Scientist: The target is Protein ApaG: MDVSQPRIQIQVHTKYVEEQSNPELARYIFAYIITIKNHSSESVQLLSRRWLITDANGKQISVEGDGVVGQQPFIDAGDEYTYSSGTALDTPVGVMQGQYIMHDAQGKEFVVEIEPFRLAVPNILN

The starting nanobody, numbered sequentially along its chain, is: QVQLVESGGGLVQPGGSLRLSCAASGFISDILLMGWYRQAPGKQRELVARFIVDGSIDYADSVKGRFTISGDNAKNTVYLQMNSLKPEDTAVYYCNAMKVPWDINSPGRHYWGQGTQVTVSS

Backbone model:
Amino acid sequence: MDVSQPRIQIQVHTKYVEEQSNPELARYIFAYIITIKNHSSESVQLLSRRWLITDANGKQISVEGDGVVGQQPFIDAGDEYTYSSGTALDTPVGVMQGQYIMHDAQGKEFVVEIEPFRLAVPNILN
Amino acid sequence: QVQLVESGGGLVQPGGSLRLSCAASGFISDILLMGWYRQAPGKQRELVARFIVDGSIDYADSVKGRFTISGDNAKNTVYLQMNSLKPEDTAVYYCNAMKVPWDINSPGRHYWGQGTQVTVSS
Repeated sequence: MDVSQPRIQIQVHTKYVEEQSNPELARYIFAYIITIKNHSSESVQLLSRRWLITDANGKQISVEGDGVVGQQPFIDAGDEYTYSSGTALDTPVGVMQGQYIMHDAQGKEFVVEIEPFRLAVPNILN
Repeated sequence: QVQLVESGGGLVQPGGSLRLSCAASGFISDILLMGWYRQAPGKQRELVARFIVDGSIDYADSVKGRFTISGDNAKNTVYLQMNSLKPEDTAVYYCNAMKVPWDINSPGRHYWGQGTQVTVSS
């Protein structure tokens, strides 16, 4: 049993952004809203993120960078941090997944996995 | 631009109730979140309750069962019904909304109201 890492919960919500999209040019814009919940007894800091984005043709894009939306927030014990950002797909469906790199209260690095989540244009009927 | 206008704050005795309102105006079609935060003296601003664009609602654990967020889409307004108020609920309550990023490489924009004071005191 390893209890040395803080318990972090990731919640994701998505939205197809029709007004910024152009299906005729194979451009599908999605916003994603992420809430990072610190269920541990100590403060943590988000340092960087890594994304793998896969479209319906199997094309993959990797994105890495410091922070999220220009910030490296501290998230106090029992607190949360919510942000949104966006991505473009060439197809009306795709998947995102990745990792956050964080520091615990002692400055030790740890990784939080972000389970795959779907990006999809709504109202897809057979 | 989005403008947020709060109302309904005031002084109330412990165990009492208040209802806060937040009316949104301007370019509101792209709102992803809308809800309430609060900040007590000497403390950081914290979430109270919010709507998410997919219909989900989040509450802080400290207010579950006592506070209820609701909305009126025709008026672009969210409400916070606060029941069984306690002295620790004393804070400035802020309405918040977050919009879709203007550009996919830009952060989503947060909008804040001016805040409304809630004081729970005998």

Colleague: All structures and binding effects here are computed predictions, plausible guesses rather than measurements.

Scientist: The binder's Ser56, in CDR2, only grazes the target's His13. Say we put in S56R. Gain, loss, or no real change in binding?

Colleague: A predicted loss. The mutant cannot be placed on the target with confidence, so contacts offer no explanation. We keep the starting design.

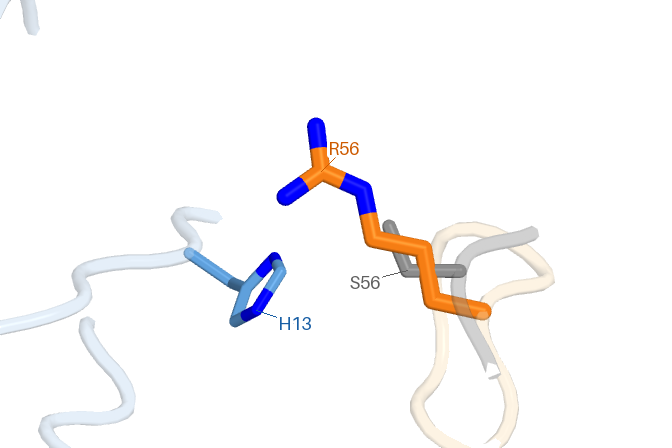
S56R beside target His13, with the old side chain gray, the new one orange and target residues blue. Here and below, any dashes link polar atoms that lie close in one sampled model; the text follows the consensus of the predictions, so the two can differ.

Scientist: Also in CDR2, Val53 rests against target Lys15. Does V53D make the binder bind better?

Colleague: No, it is predicted to bind worse, and no reliable binding mode emerges. Aspartate looks like a natural partner for lysine, but much of lysine is hydrocarbon, which valine may suit better.

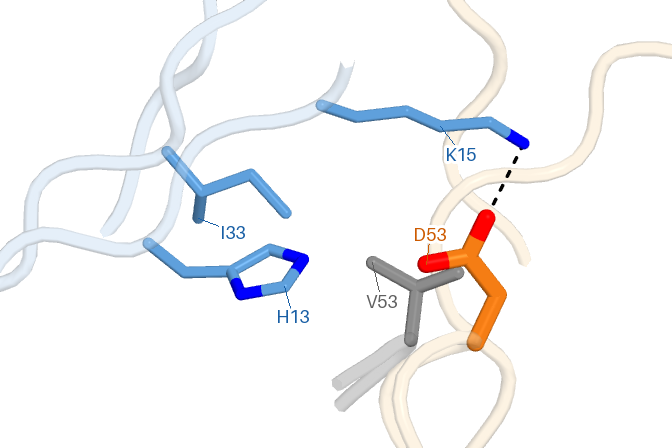
V53D with target His13, Lys15 and Ile33.

Scientist: In CDR3, Ile104 lies against target Ile29 and Gly86, while Ser106 brushes target Ser85. Does I104V+S106G bind less well than the best design so far?

Colleague: No, it is predicted to bind better, and both replacements carry forward. Val104 keeps those contacts, reaches target Thr87 and forms a backbone-to-backbone hydrogen bond with target Gly86. The binder's Asn105 and Gly106 now hydrogen-bond through their backbones to target Ser85. Smaller side chains may let the loop settle closer to this strand, though neither replacement can be credited alone.

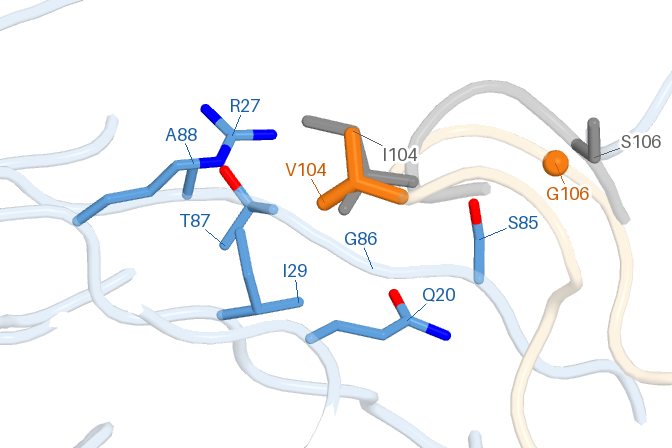
I104V+S106G with target residues including Ile29, Ser85, Gly86 and Thr87.

Scientist: Met98 in CDR3 now contacts target Ile33 and Ser84. Does the M98L mutant lose affinity?

Colleague: No, it gains predicted affinity and becomes the best design so far. Leu98 sits against target Tyr83 and Ser84. Binder Lys99 gains a backbone hydrogen bond to target Ser84, binder His110 bonds to the backbone of target Thr82, and binder Val100 meets target Ala31. Packing is lost between binder Leu33 and target Ile33, and between binder Arg50 and target Thr82. The shorter, branched leucine probably helps seat CDR3 along the strand.

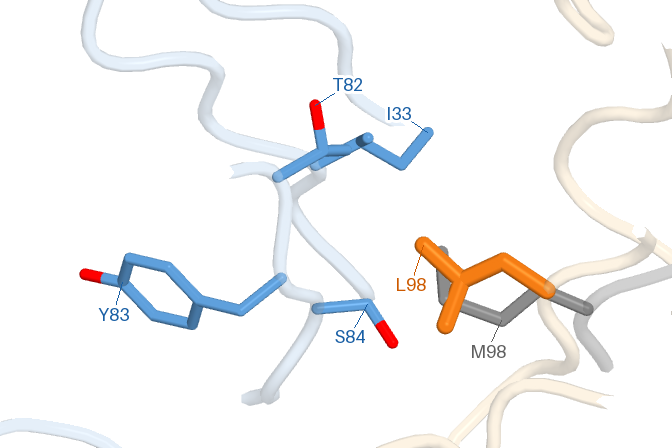
M98L with target Ile33, Thr82, Tyr83 and Ser84.

Scientist: Asp30 in CDR1 sits near another negative charge, target Glu19. If the binder carried D30Y, would binding get stronger?

Colleague: No, it is expected to weaken, so Asp30 stays. The tyrosine lies against target Glu19 and hydrogen-bonds to it. That looks favorable, so the contacts don't explain the loss.

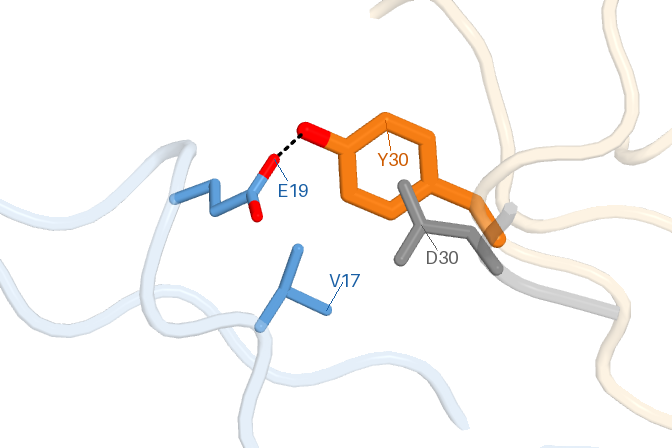
D30Y with target Val17 and Glu19.

Scientist: Take the same aspartate together with binder Gly106, whose backbone bonds to target Ser85. Is binding lower or higher after D30N+G106S?

Colleague: Much lower, by the prediction. Asn30 hydrogen-bonds to target Glu19, but Ser106 hardly reaches target Ser85. Binder Trp102 gains a backbone bond to target Gln20, while binder Leu98, Lys99 and Val100 lose their respective contacts with target Tyr83, Ser84 and Ala31. Restoring serine may unseat CDR3, though the two replacements can't be separated. Neither is kept.

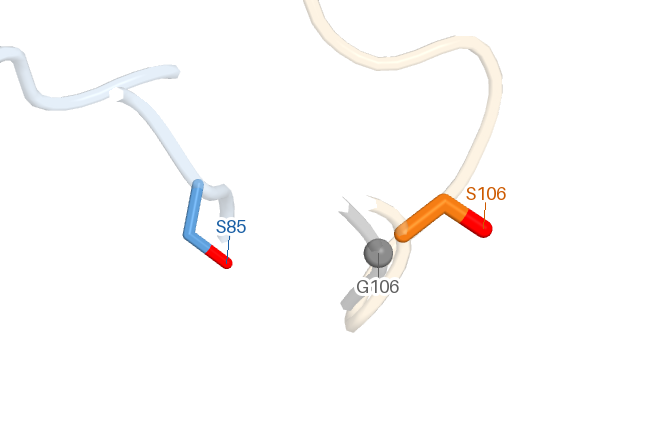
The G106S replacement with target Ser85.

Scientist: Gly108 in CDR3 pairs its backbone with that of target Ser84. Suppose we engineer in G108A. Gain, loss, or no real change?

Colleague: A large predicted loss, with no trustworthy placement of the binder. Glycine takes little room and allows backbone angles other residues resist, so even a methyl group may disturb this arrangement.

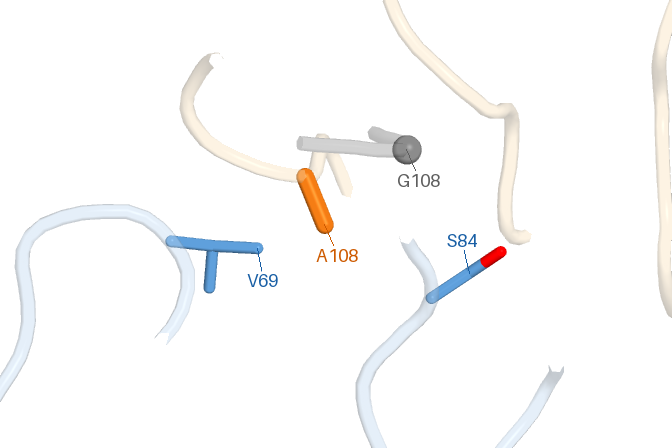
G108A with target Val69 and Ser84.

Scientist: Arg50 in CDR2 hydrogen-bonds to target Thr35 and Thr82 and makes a salt bridge with target Glu80. Does R50P improve binding?

Colleague: No, modelled binding is worse. The binder sits differently, with Pro50 just skimming target Ile33 and Ser84. Proline has neither arginine's charge nor its hydrogen-bond donors, so a polar anchor is probably lost.

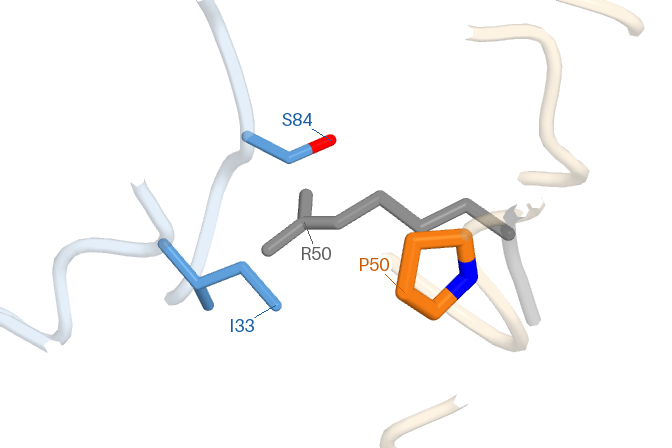
R50P with target Ile33 and Ser84, the old binder laid onto the new pose.

Scientist: Back to binder Val53, against target Lys15. Does V53M bind less well than the best design so far?

Colleague: Yes, less well in the prediction. Met53 finds no consistent contact with the target. Since aspartate also loses here, the position seems to favor valine's compact nonpolar shape, and hydrophobicity alone is not enough.

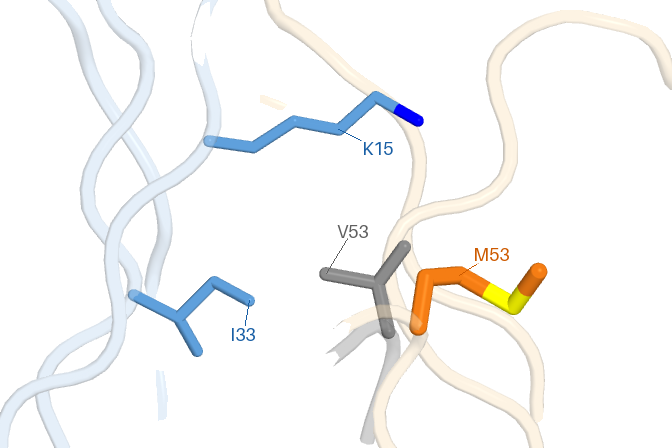
V53M with target Lys15 and Ile33.

Scientist: Binder Gly108 still has its backbone bond to target Ser84. Does G108V lose affinity?

Colleague: Yes, predicted affinity falls sharply, and no dependable complex emerges. As with alanine, the likely cause is crowding or backbone strain where the loop meets the strand.

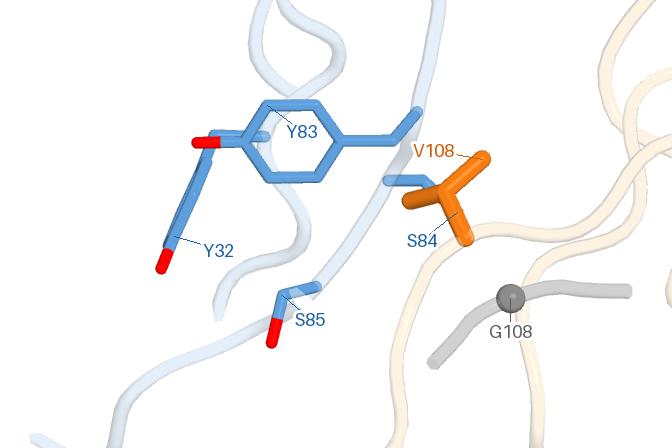
G108V laid onto the earlier design's pose, with target Tyr32, Tyr83, Ser84 and Ser85.

Scientist: Lys99 in CDR3 bonds to target Ser84 through its backbone. With K99T, would binding get stronger?

Colleague: Yes, it is predicted to strengthen, making this the best design so far. Thr99 keeps the backbone bond. Binder Asp30 is no longer close to target Glu19, and binder Val100 eases away from target Val17 and Ala31. Threonine favors extended backbones and may steady the loop, and reduced repulsion could help, but no new contact explains the gain.

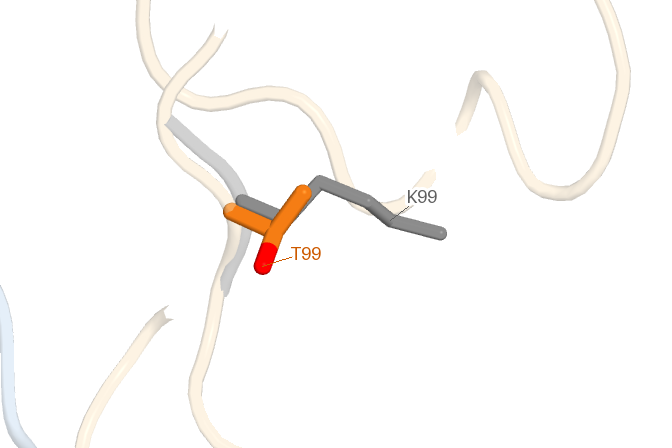
K99T, with no target residue close enough to be drawn.

Scientist: Binder Val100 now only brushes target Val17, Gln20 and Ala31, and binder Gly108 pairs with target Ser84. Is binding lower or higher after V100W+G108Q?

Colleague: Far lower, as computed. Trp100 spreads over target Val17, Gln20, Ile29, Ala31, Ser85 and Gly86. Gln108 contacts target Val69 and Tyr83 and bonds to the backbone of target Ser84, but the backbone-to-backbone pairing is gone. Binder Pro101 loses target Gln20 and Ser85, binder Leu32 loses target Lys15, and binder Asp30 again approaches target Glu19. The added bulk may displace the loop. Losing glycine fits the earlier results, so tryptophan's own effect is unknown.

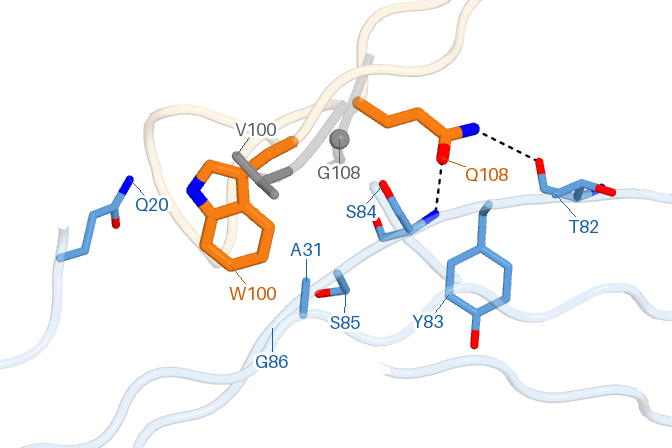
V100W+G108Q with target Gln20, Ala31 and the strand from Thr82 to Gly86.

Scientist: Ile52 in CDR2 leans on target His13. Say we make I52G. Gain, loss, or no real change?

Colleague: A large predicted loss. Gly52 has no lasting target contact, binder Arg50 loses its bond to target Thr35, and binder Val53 leaves target Lys15. Binder Leu33 meets target Ile33, and binder Asp58 gains a salt bridge with target Lys37 but also nears the like-charged target Glu80. Isoleucine probably both covers the histidine and keeps its CDR2 neighbors in position.

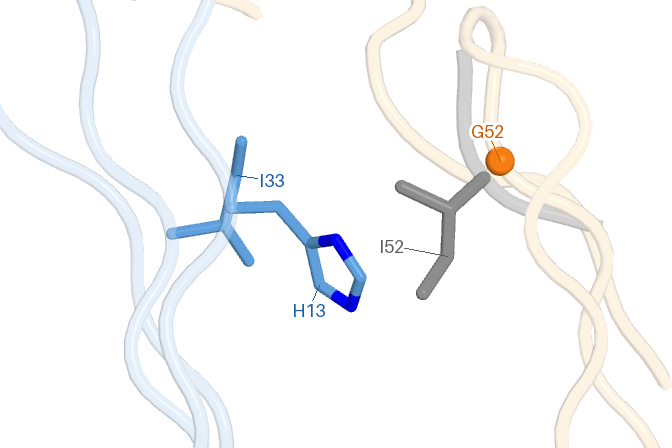
I52G with target His13 and Ile33.

Scientist: Leu32 in CDR1 nestles against target Lys15, Ala31 and Ile33, and binder Leu98 against target Tyr83 and Ser84. Does L32F+L98M bind better?

Colleague: No, it is predicted to bind far worse. Both positions keep their contacts, with Phe32 adding target Thr14 and Tyr32, and Met98 adding target Ile33 and Thr82. Binder Leu33 and Val100 gain packing too. However, binder Val53 loses target Lys15, binder His110 loses its bond to target Thr82, and binder Asp30 nears target Glu19. The bulkier or longer side chains may disturb the surrounding fit. Methionine was already the poorer choice at 98, and phenylalanine's share can't be isolated.

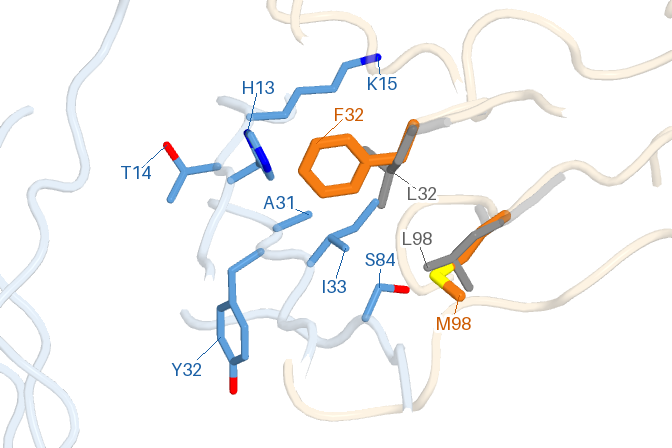
L32F+L98M with target residues including Thr14, Lys15, Ala31, Tyr32, Ile33 and Ser84.

Scientist: Asp54 in CDR2 touches target His13 and hydrogen-bonds to it. Does D54R bind less well than the best design so far?

Colleague: Yes, much less well in the prediction. Arg54 makes only glancing contact with target Thr14 and Pro122, and binder Val53 comes off target Lys15. A short carboxylate can accept a hydrogen bond from histidine, a role the long, positive arginine is unlikely to fill.

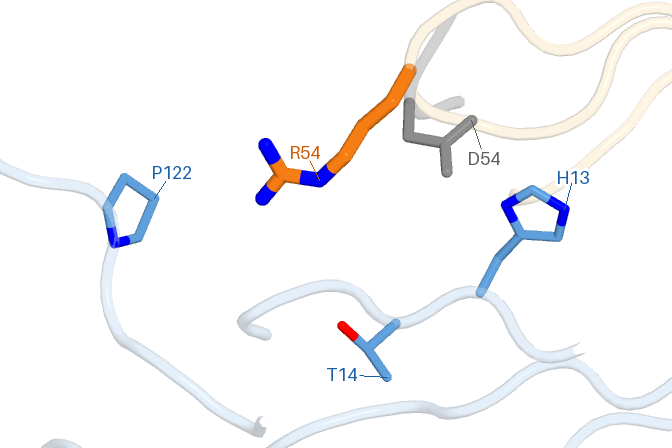
D54R with target His13, Thr14 and Pro122.

Scientist: Binder Leu98 contacts target Tyr83 and Ser84. Binder Val104 contacts target Ile29 and Thr87 and pairs with the backbone of target Gly86. Does L98I+V104G lose affinity?

Colleague: Yes, a great deal of predicted affinity is lost. Ile98 lies against target Thr82 instead. Gly104 bonds to target Gln20 and pairs with the backbone of target Thr87. Binder Asn105 loses its bond to target Ser85, and binder Asp30 nears target Glu19. The loop seems to slip along the strand, and either replacement could be responsible.

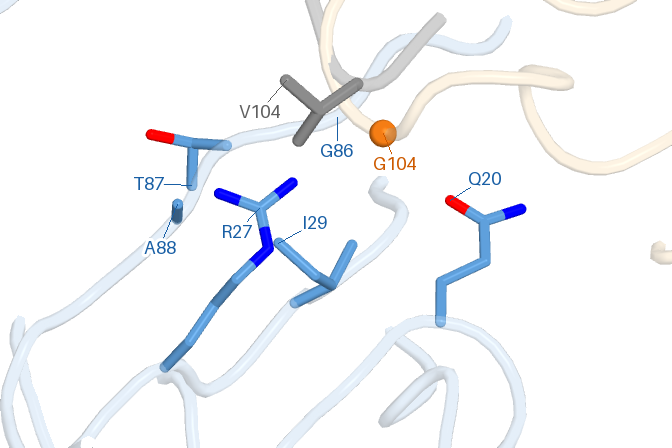
The V104G replacement with target residues including Gln20, Ile29, Gly86 and Thr87.

Scientist: Which design is best overall?

Colleague: The one carrying M98L+K99T+I104V+S106G. It is predicted to bind far better than the start, with a confidently modelled interface: QVQLVESGGGLVQPGGSLRLSCAASGFISDILLMGWYRQAPGKQRELVARFIVDGSIDYADSVKGRFTISGDNAKNTVYLQMNSLKPEDTAVYYCNALTVPWDVNGPGRHYWGQGTQVTVSS

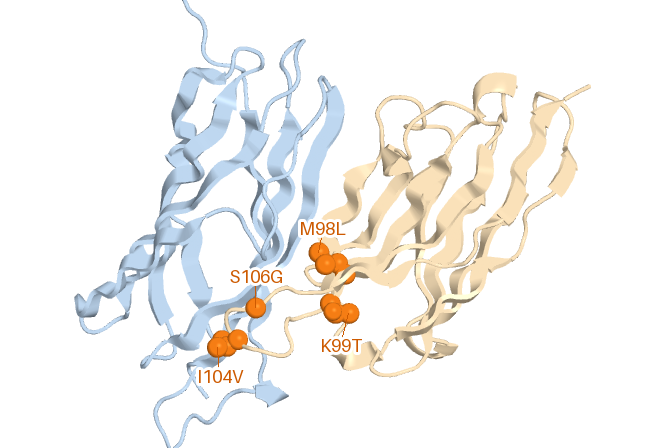
The final complex, with the target pale blue, the binder pale orange and side chains that differ from the start as orange spheres.

Scientist: What does this target want from a binder?

Colleague: The predictions favor a CDR3 that lies closely along the target strand from Thr82 to Thr87, held largely by backbone hydrogen bonds. On the binder, that means leucine at 98, threonine at 99, valine at 104 together with glycine at 106, and especially glycine at 108.

They also favor keeping CDR2's mix of polar and nonpolar side chains: Arg50 for target Thr35, Glu80 and Thr82, Ile52 and Asp54 for target His13, and compact Val53 for target Lys15. In CDR1, Leu32 covers target Lys15, Ala31 and Ile33.

They argue against stripping out those side chains, adding bulk where the backbones meet, or choosing a replacement from a neighboring charge alone. Extra contacts at one position tend not to pay when the surrounding loops lose their fit.